The target is a response regulatory domain-containing protein from Prevotellaceae.

Target sequence: MEKYKVLIVDDIPDNINMITEMIKDFDLDVKTTNGGKEAIELVESFKPNIILLDLMMPGVNGWDVIDYVRSKYSKTDIAIIVVSLLSNKDNIDECYELGVNDYIIKPVLKARLTSSLDAHLKNIARNAKTADVSSQN

Starting nanobody, numbered sequentially: EVQLVESGGGLVQPGGSLTLSCAASGSISSFNKMAWYRQAPGKKRELVAGIGRYGKLNYMDSVKGRFTISRDNAKNSVYLQMNSLRAEDTAVYYCAAINYSSLGTLEYWGQGTLVTVSS

The predicted pose of the binder on its target:
Amino acid sequence: MEKYKVLIVDDIPDNINMITEMIKDFDLDVKTTNGGKEAIELVESFKPNIILLDLMMPGVNGWDVIDYVRSKYSKTDIAIIVVSLLSNKDNIDECYELGVNDYIIKPVLKARLTSSLDAHLKNIARNAKTADVSSQN
Amino acid sequence: EVQLVESGGGLVQPGGSLTLSCAASGSISSFNKMAWYRQAPGKKRELVAGIGRYGKLNYMDSVKGRFTISRDNAKNSVYLQMNSLRAEDTAVYYCAAINYSSLGTLEYWGQGTLVTVSS
Repeated sequence: MEKYKVLIVDDIPDNINMITEMIKDFDLDVKTTNGGKEAIELVESFKPNIILLDLMMPGVNGWDVIDYVRSKYSKTDIAIIVVSLLSNKDNIDECYELGVNDYIIKPVLKARLTSSLDAHLKNIARNAKTADVSSQN
Repeated sequence: EVQLVESGGGLVQPGGSLTLSCAASGSISSFNKMAWYRQAPGKKRELVAGIGRYGKLNYMDSVKGRFTISRDNAKNSVYLQMNSLRAEDTAVYYCAAINYSSLGTLEYWGQGTLVTVSS
């Protein structure tokens, strides 16, 4: 495995395309889905390091995806970056209580998204190096 | 719409245990979160414990290790097992069902059940 894995979840294809374009310069293995049910399945089959997650989807929504991931994986196992139109403090605070790593309010600014992604990729790389040292000991 | 009815409250000595129950008038499996809140006289209502549709648990720090939230979707019921009760746990306890949607957060509340911890 050479590339870190990112899963993009948004029910609107234009949003997926925009986010994909914004992160194209990162050397990543990227999968996309437009539904929360498939997103949950991809957590297990694709095993993403980072999920870029819209909250507002019909059926299985983004809060369900957070709930599923955090029932099994910690914030350091899988990073969740919410990307959402919802901007009120209560929604943001609730997502952090549920265990998200970052929250980006739409419309997405490239600088904001890439800064968040870069920070979490660096955290993942640092944790991998720490794990290698520990396993040698 | 769903109606929630709490039961199991009462008077208990410090160190004692109680099990609170919340019976729902309909399916609870479709809600994003089921939760217990409490409110002591003169204080703000505070989250005690929550359980997500897919099993994510959260507890306030002061009850962690003492309280356990659980759910039974077949019985449309939510439970709060309270062990090692302290005087500061005295409050009215409320069951809540919570959905998140494009129209905002929808909350359904029970009427509450009183828990009194006193020697």

All structures and outcomes here come from computational predictions of the binding interface, not from measurements.

Trial 1 is N58Q, a variant predicted to bind far less tightly than the baseline, which is the starting design. Binder N58, in CDR2, has no steady target contact, yet lengthening it by a methylene leaves the nanobody without a reliable pose. The contacts do not explain the loss, and the edit is dropped.

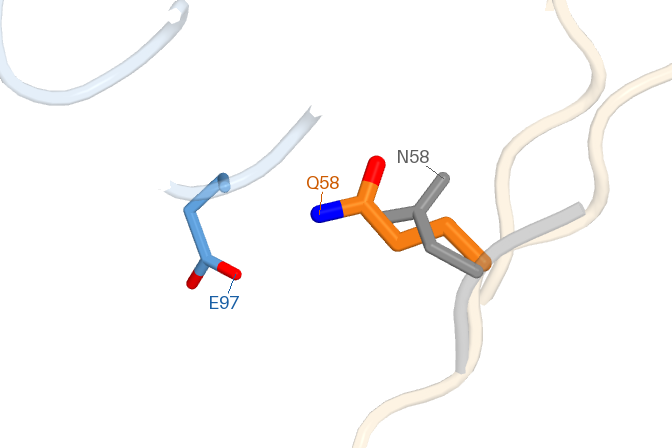
N58Q laid onto the earlier design's pose near target E97, with the old side chain gray, the new one orange and the target residue blue. Here and below, any dashes link polar atoms that lie close in one sampled model; the discussion ignores those that don't recur across predictions.

Trial 2 is Y100L, which according to the model likely diminishes binding. In CDR3, Y100 rests against target W63 and E94 and hydrogen-bonds to E94. Leucine offers neither an aromatic ring nor a hydroxyl, which may be why the pose becomes uncertain. Y100 stays.

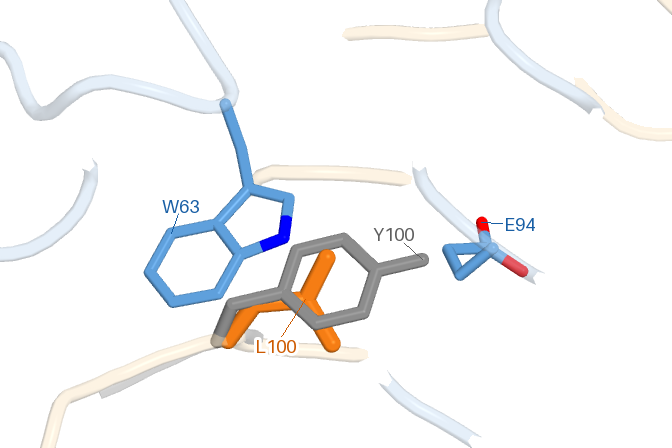
Y100L beside target W63 and E94.

Trial 3 is Y100M, and the computed result is weaker binding. Methionine is more flexible than leucine but also yields no dependable placement. Hydrophobic bulk alone seems a poor substitute for tyrosine against target W63 and E94, and the baseline stands.

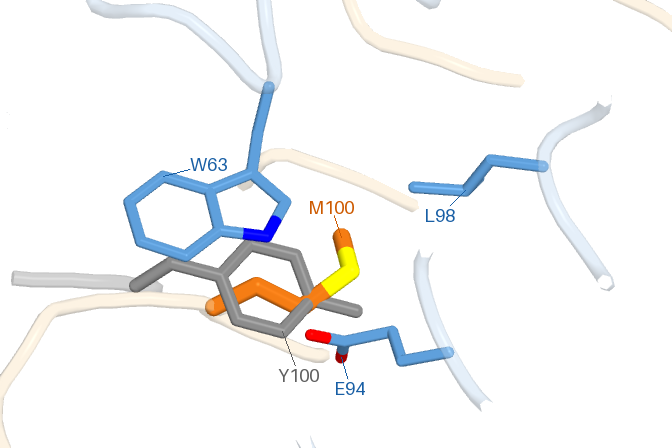
Y100M with target W63, E94 and L98.

In trial 4, the K56D substitution sharply reduces predicted affinity. K56, in CDR2, lies against target D67 and R70 and makes a backbone hydrogen bond to D67. Aspartate would bring a negative charge close to that acidic residue, a plausible reason the variant finds no clear pose. It is discarded.

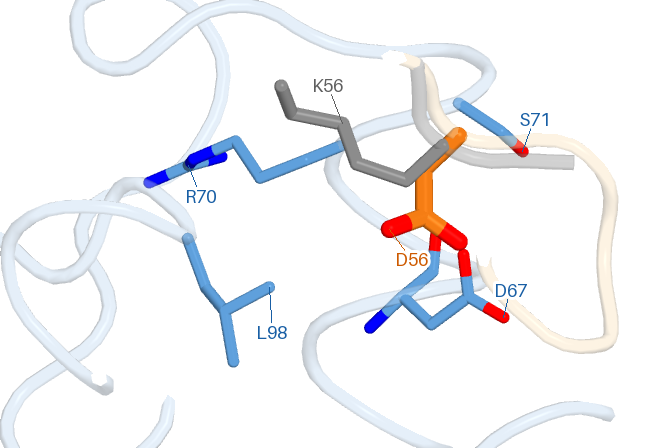
K56D laid onto the earlier design's pose, with target D67, R70, S71 and L98.

With N32H, in trial 5, the binder is expected to hold the target far more loosely. The N32 amide in CDR1 hydrogen-bonds to target N61 and D64, whereas the histidine variant cannot be placed with confidence. A bulkier, rigid ring may not meet the geometry of those bonds. The edit is not kept.

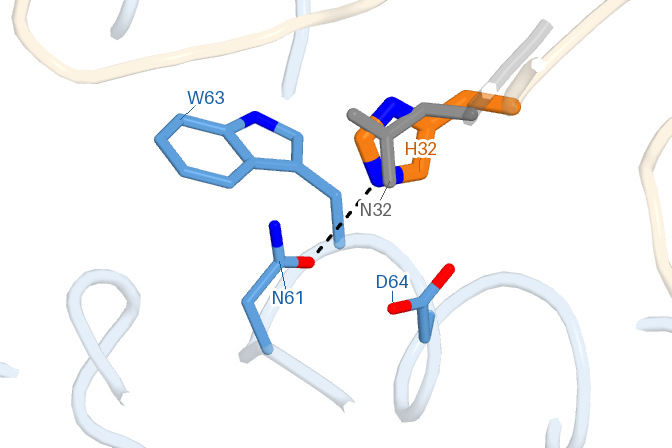
N32H with target N61, W63 and D64.

In trial 6, the binder bearing G52H is modelled as sticking far worse than the baseline. G52, in CDR2, only grazes target D67, and with histidine there the complex is no longer well defined. The loop may lack room for a side chain or need glycine's backbone freedom. G52 remains.

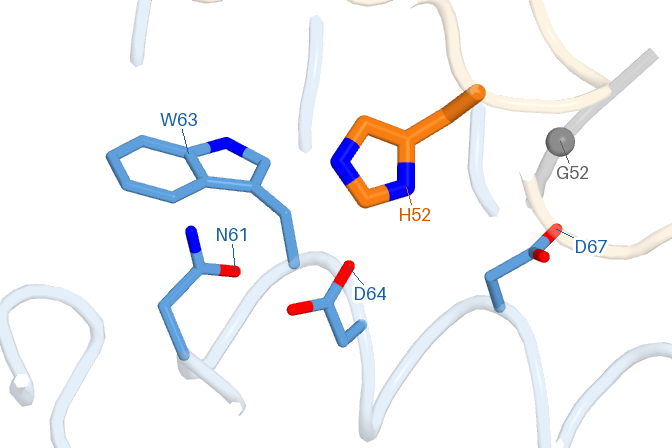
G52H with target N61, W63, D64 and D67.

Trial 7, the S102G variant, is predicted to bind about as tightly as the baseline. S102, in CDR3, sits against target M56, while glycine just brushes target M56, W63 and L86. The serine side chain appears to contribute little, but removing it gains nothing, so it stays.

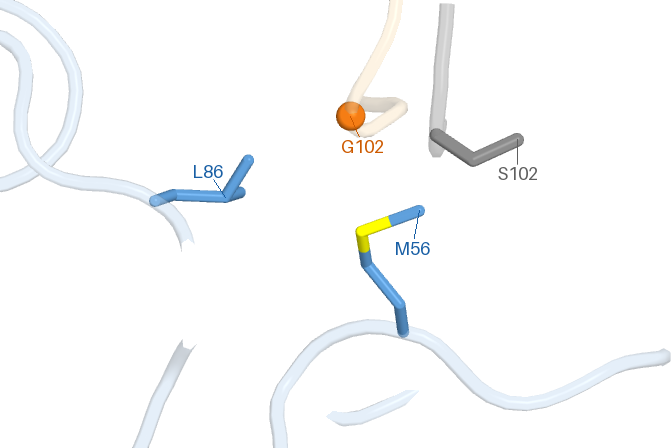
S102G near target M56 and L86.

Trial 8 is K56A, which the model suggests enhances binding. Alanine keeps the backbone hydrogen bond to target D67 and the packing against D67 and R70, and also meets target S71. Shedding a long, positive side chain beside target R70 may let the loop settle more comfortably. Taken with K56D, this points to a small, uncharged residue here. K56A enters the baseline.

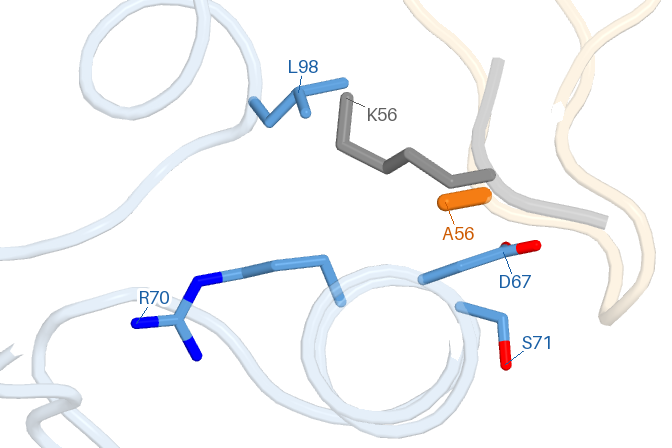
K56A with target D67, R70, S71 and L98.

For G55K, in trial 9, the computation gives weaker binding. G55, in CDR2, makes a backbone hydrogen bond to target D67; lysine loses it and only skims target D67 and S71. A backbone hydrogen bond between binder Y100 and target N61 also disappears, suggesting that a disturbance in this loop spreads across the interface. G55 is retained.

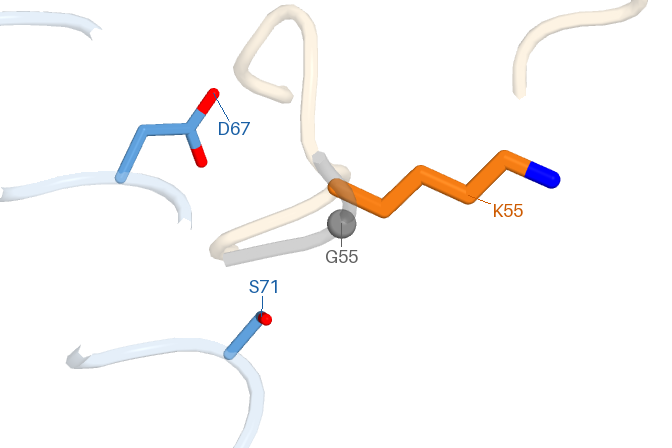
G55K near target D67 and S71.

In trial 10, the N32Q substitution enhances predicted affinity. In the current baseline, binder N32 hydrogen-bonds only to target D64. Glutamine bonds to both N61 and D64 on the target and also packs against D64. Unlike histidine, it preserves a flexible amide, and its extra reach probably helps. N32Q is carried forward alongside K56A.

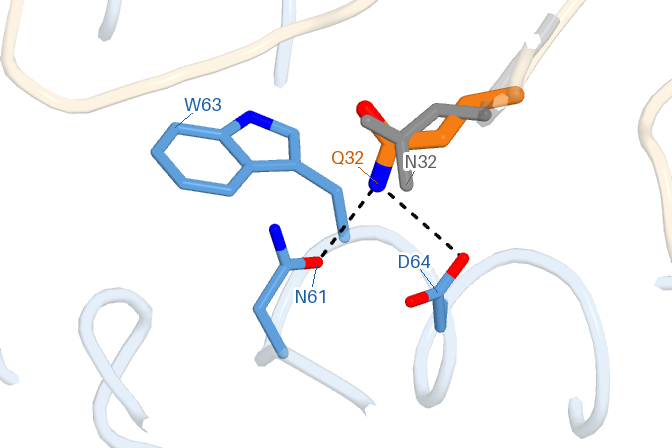
N32Q with target N61, W63 and D64.

With L103A, in trial 11, the nanobody is expected to bind much as the baseline does. Neither leucine nor alanine at this CDR3 position makes lasting contact with the target, which fits the neutral result. The baseline keeps L103.

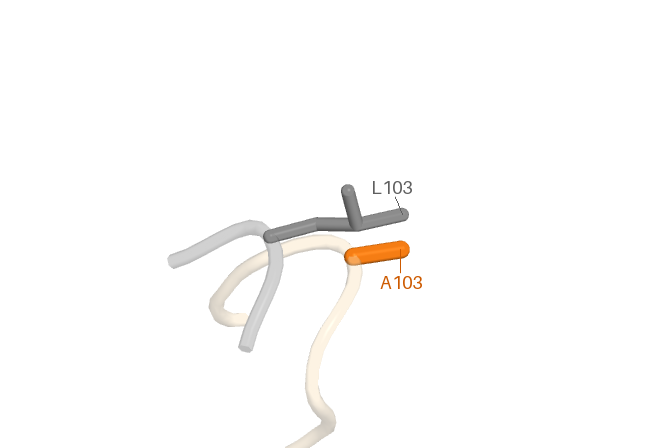
L103A, with no target residue close enough to draw.

Trial 12 returns to N58Q, and the binder bearing it is modelled as sticking better than the baseline. Binder N58 now lightly touches target E97, and the longer glutamine hydrogen-bonds to that residue's backbone. The same edit fares far worse in trial 1, and the backgrounds differ only by N32Q + K56A. Those edits may steady the pose enough for glutamine's reach to be useful. N58Q joins the baseline.

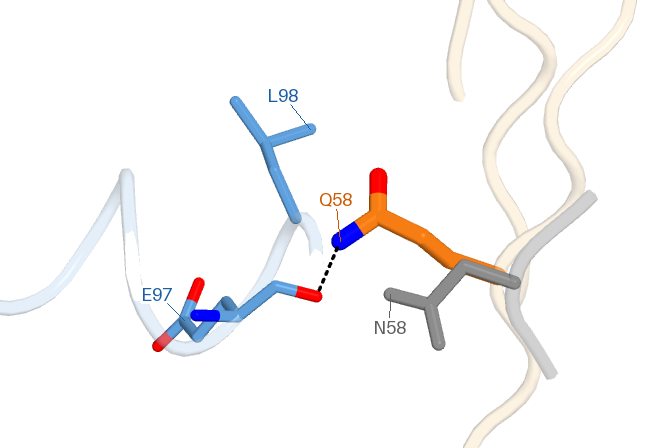
N58Q with target E97 and L98.

Trial 13, the K33R + A56G + T105I variant, is predicted to bind more tightly than the baseline. In CDR1, R33 keeps lysine's salt bridge to target E94 and adds packing against target L98. G56 retains the backbone hydrogen bond to target D67 but gives up alanine's packing. In CDR3, T105 scarcely reaches target N91, whereas the larger, nonpolar I105 lies against target D90 and E94.

Elsewhere, binder framework residue L47 gains contact with target E97, while binder Q58 loses its hydrogen bond there. Broader packing along the target's D90 to L98 stretch plausibly outweighs the losses, but no single edit can be credited. All three are kept.

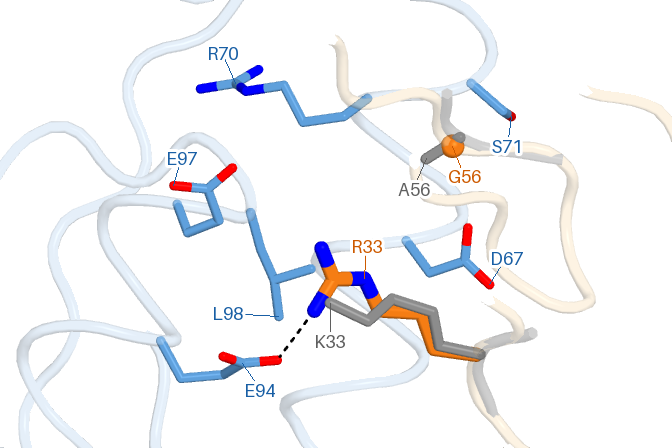
A56G + K33R with target D67, R70, S71, E94, E97 and L98.

Trial 14 is R53I + G56I + Y100L, which by the model's account likely diminishes binding greatly. R53, in CDR2, forms a salt bridge with target D64 and a backbone hydrogen bond to target D67. The edits remove that charge, put a branched side chain at binder position 56, and take away the tyrosine facing target W63 and E94. No reliable pose remains. Y100L is already unfavorable alone in trial 2, but each edit's share here is unknown. None is adopted.

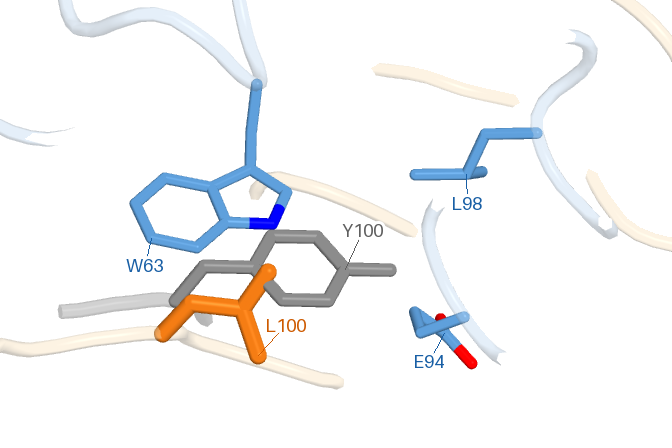
Y100L laid onto the earlier design's pose, with target W63, E94 and L98.

Trial 15 is R53N + Y100G + S101I, and computed binding is far weaker. Asparagine cannot keep the salt bridge to target D64, and glycine strips away the ring that meets target W63 and E94. Isoleucine adds bulk in CDR3, where S101 only brushes target W63. Any of these could contribute to the uncertain pose, and the baseline is unchanged.

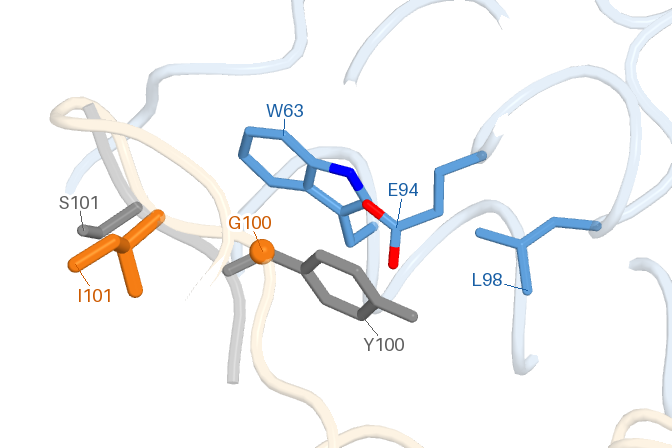
Y100G + S101I with target W63, E94 and L98.

The best design is the one from trial 13, which carries N32Q + K33R + K56G + N58Q + T105I relative to the start. It has a confidently modelled interface and is predicted to bind far better than the starting nanobody.

Final sequence: EVQLVESGGGLVQPGGSLTLSCAASGSISSFQRMAWYRQAPGKKRELVAGIGRYGGLQYMDSVKGRFTISRDNAKNSVYLQMNSLRAEDTAVYYCAAINYSSLGILEYWGQGTLVTVSS

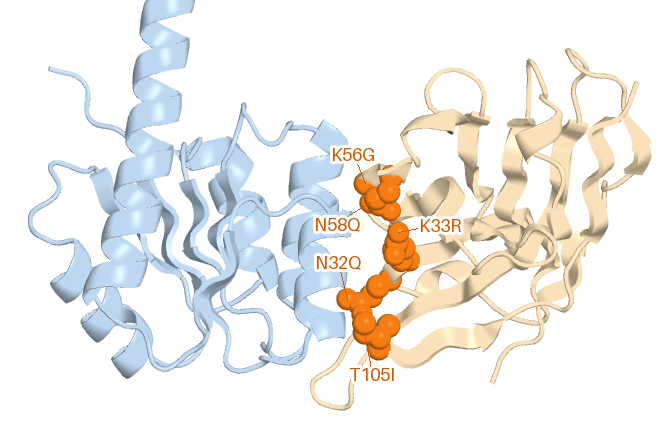
The whole final complex, with the target pale blue, the binder pale orange and side chains that differ from the start as orange spheres.

The predictions favor a binder that engages both the target's helical surface around D64 and D67 and the one around E94. At the first, binder Q32 offers a long amide to target N61 and D64, and binder R53 pairs its positive charge with D64. The aromatic binder Y54, never edited here, lies against target I40, D64, D67 and Y68. Binder positions 53 to 56 hold target D67 through backbone hydrogen bonds, with glycine favored at 52 and 55 and alanine or glycine at 56.

At the second surface, the predictions favor tyrosine at binder position 100, spanning target W63 and E94. Around it, the best design has positive R33 paired with target E94, and binder I105, L47 and Q58 providing packing, though the benefit of Q58 depends on its background. Binder positions 102 and 103 tolerate the smaller residues tried. The changes to avoid are an acid at 56, histidine at 32, large side chains at 52 or 55, nonaromatic replacements at 100 and, on the less direct evidence of combined edits, loss of the charge at 53.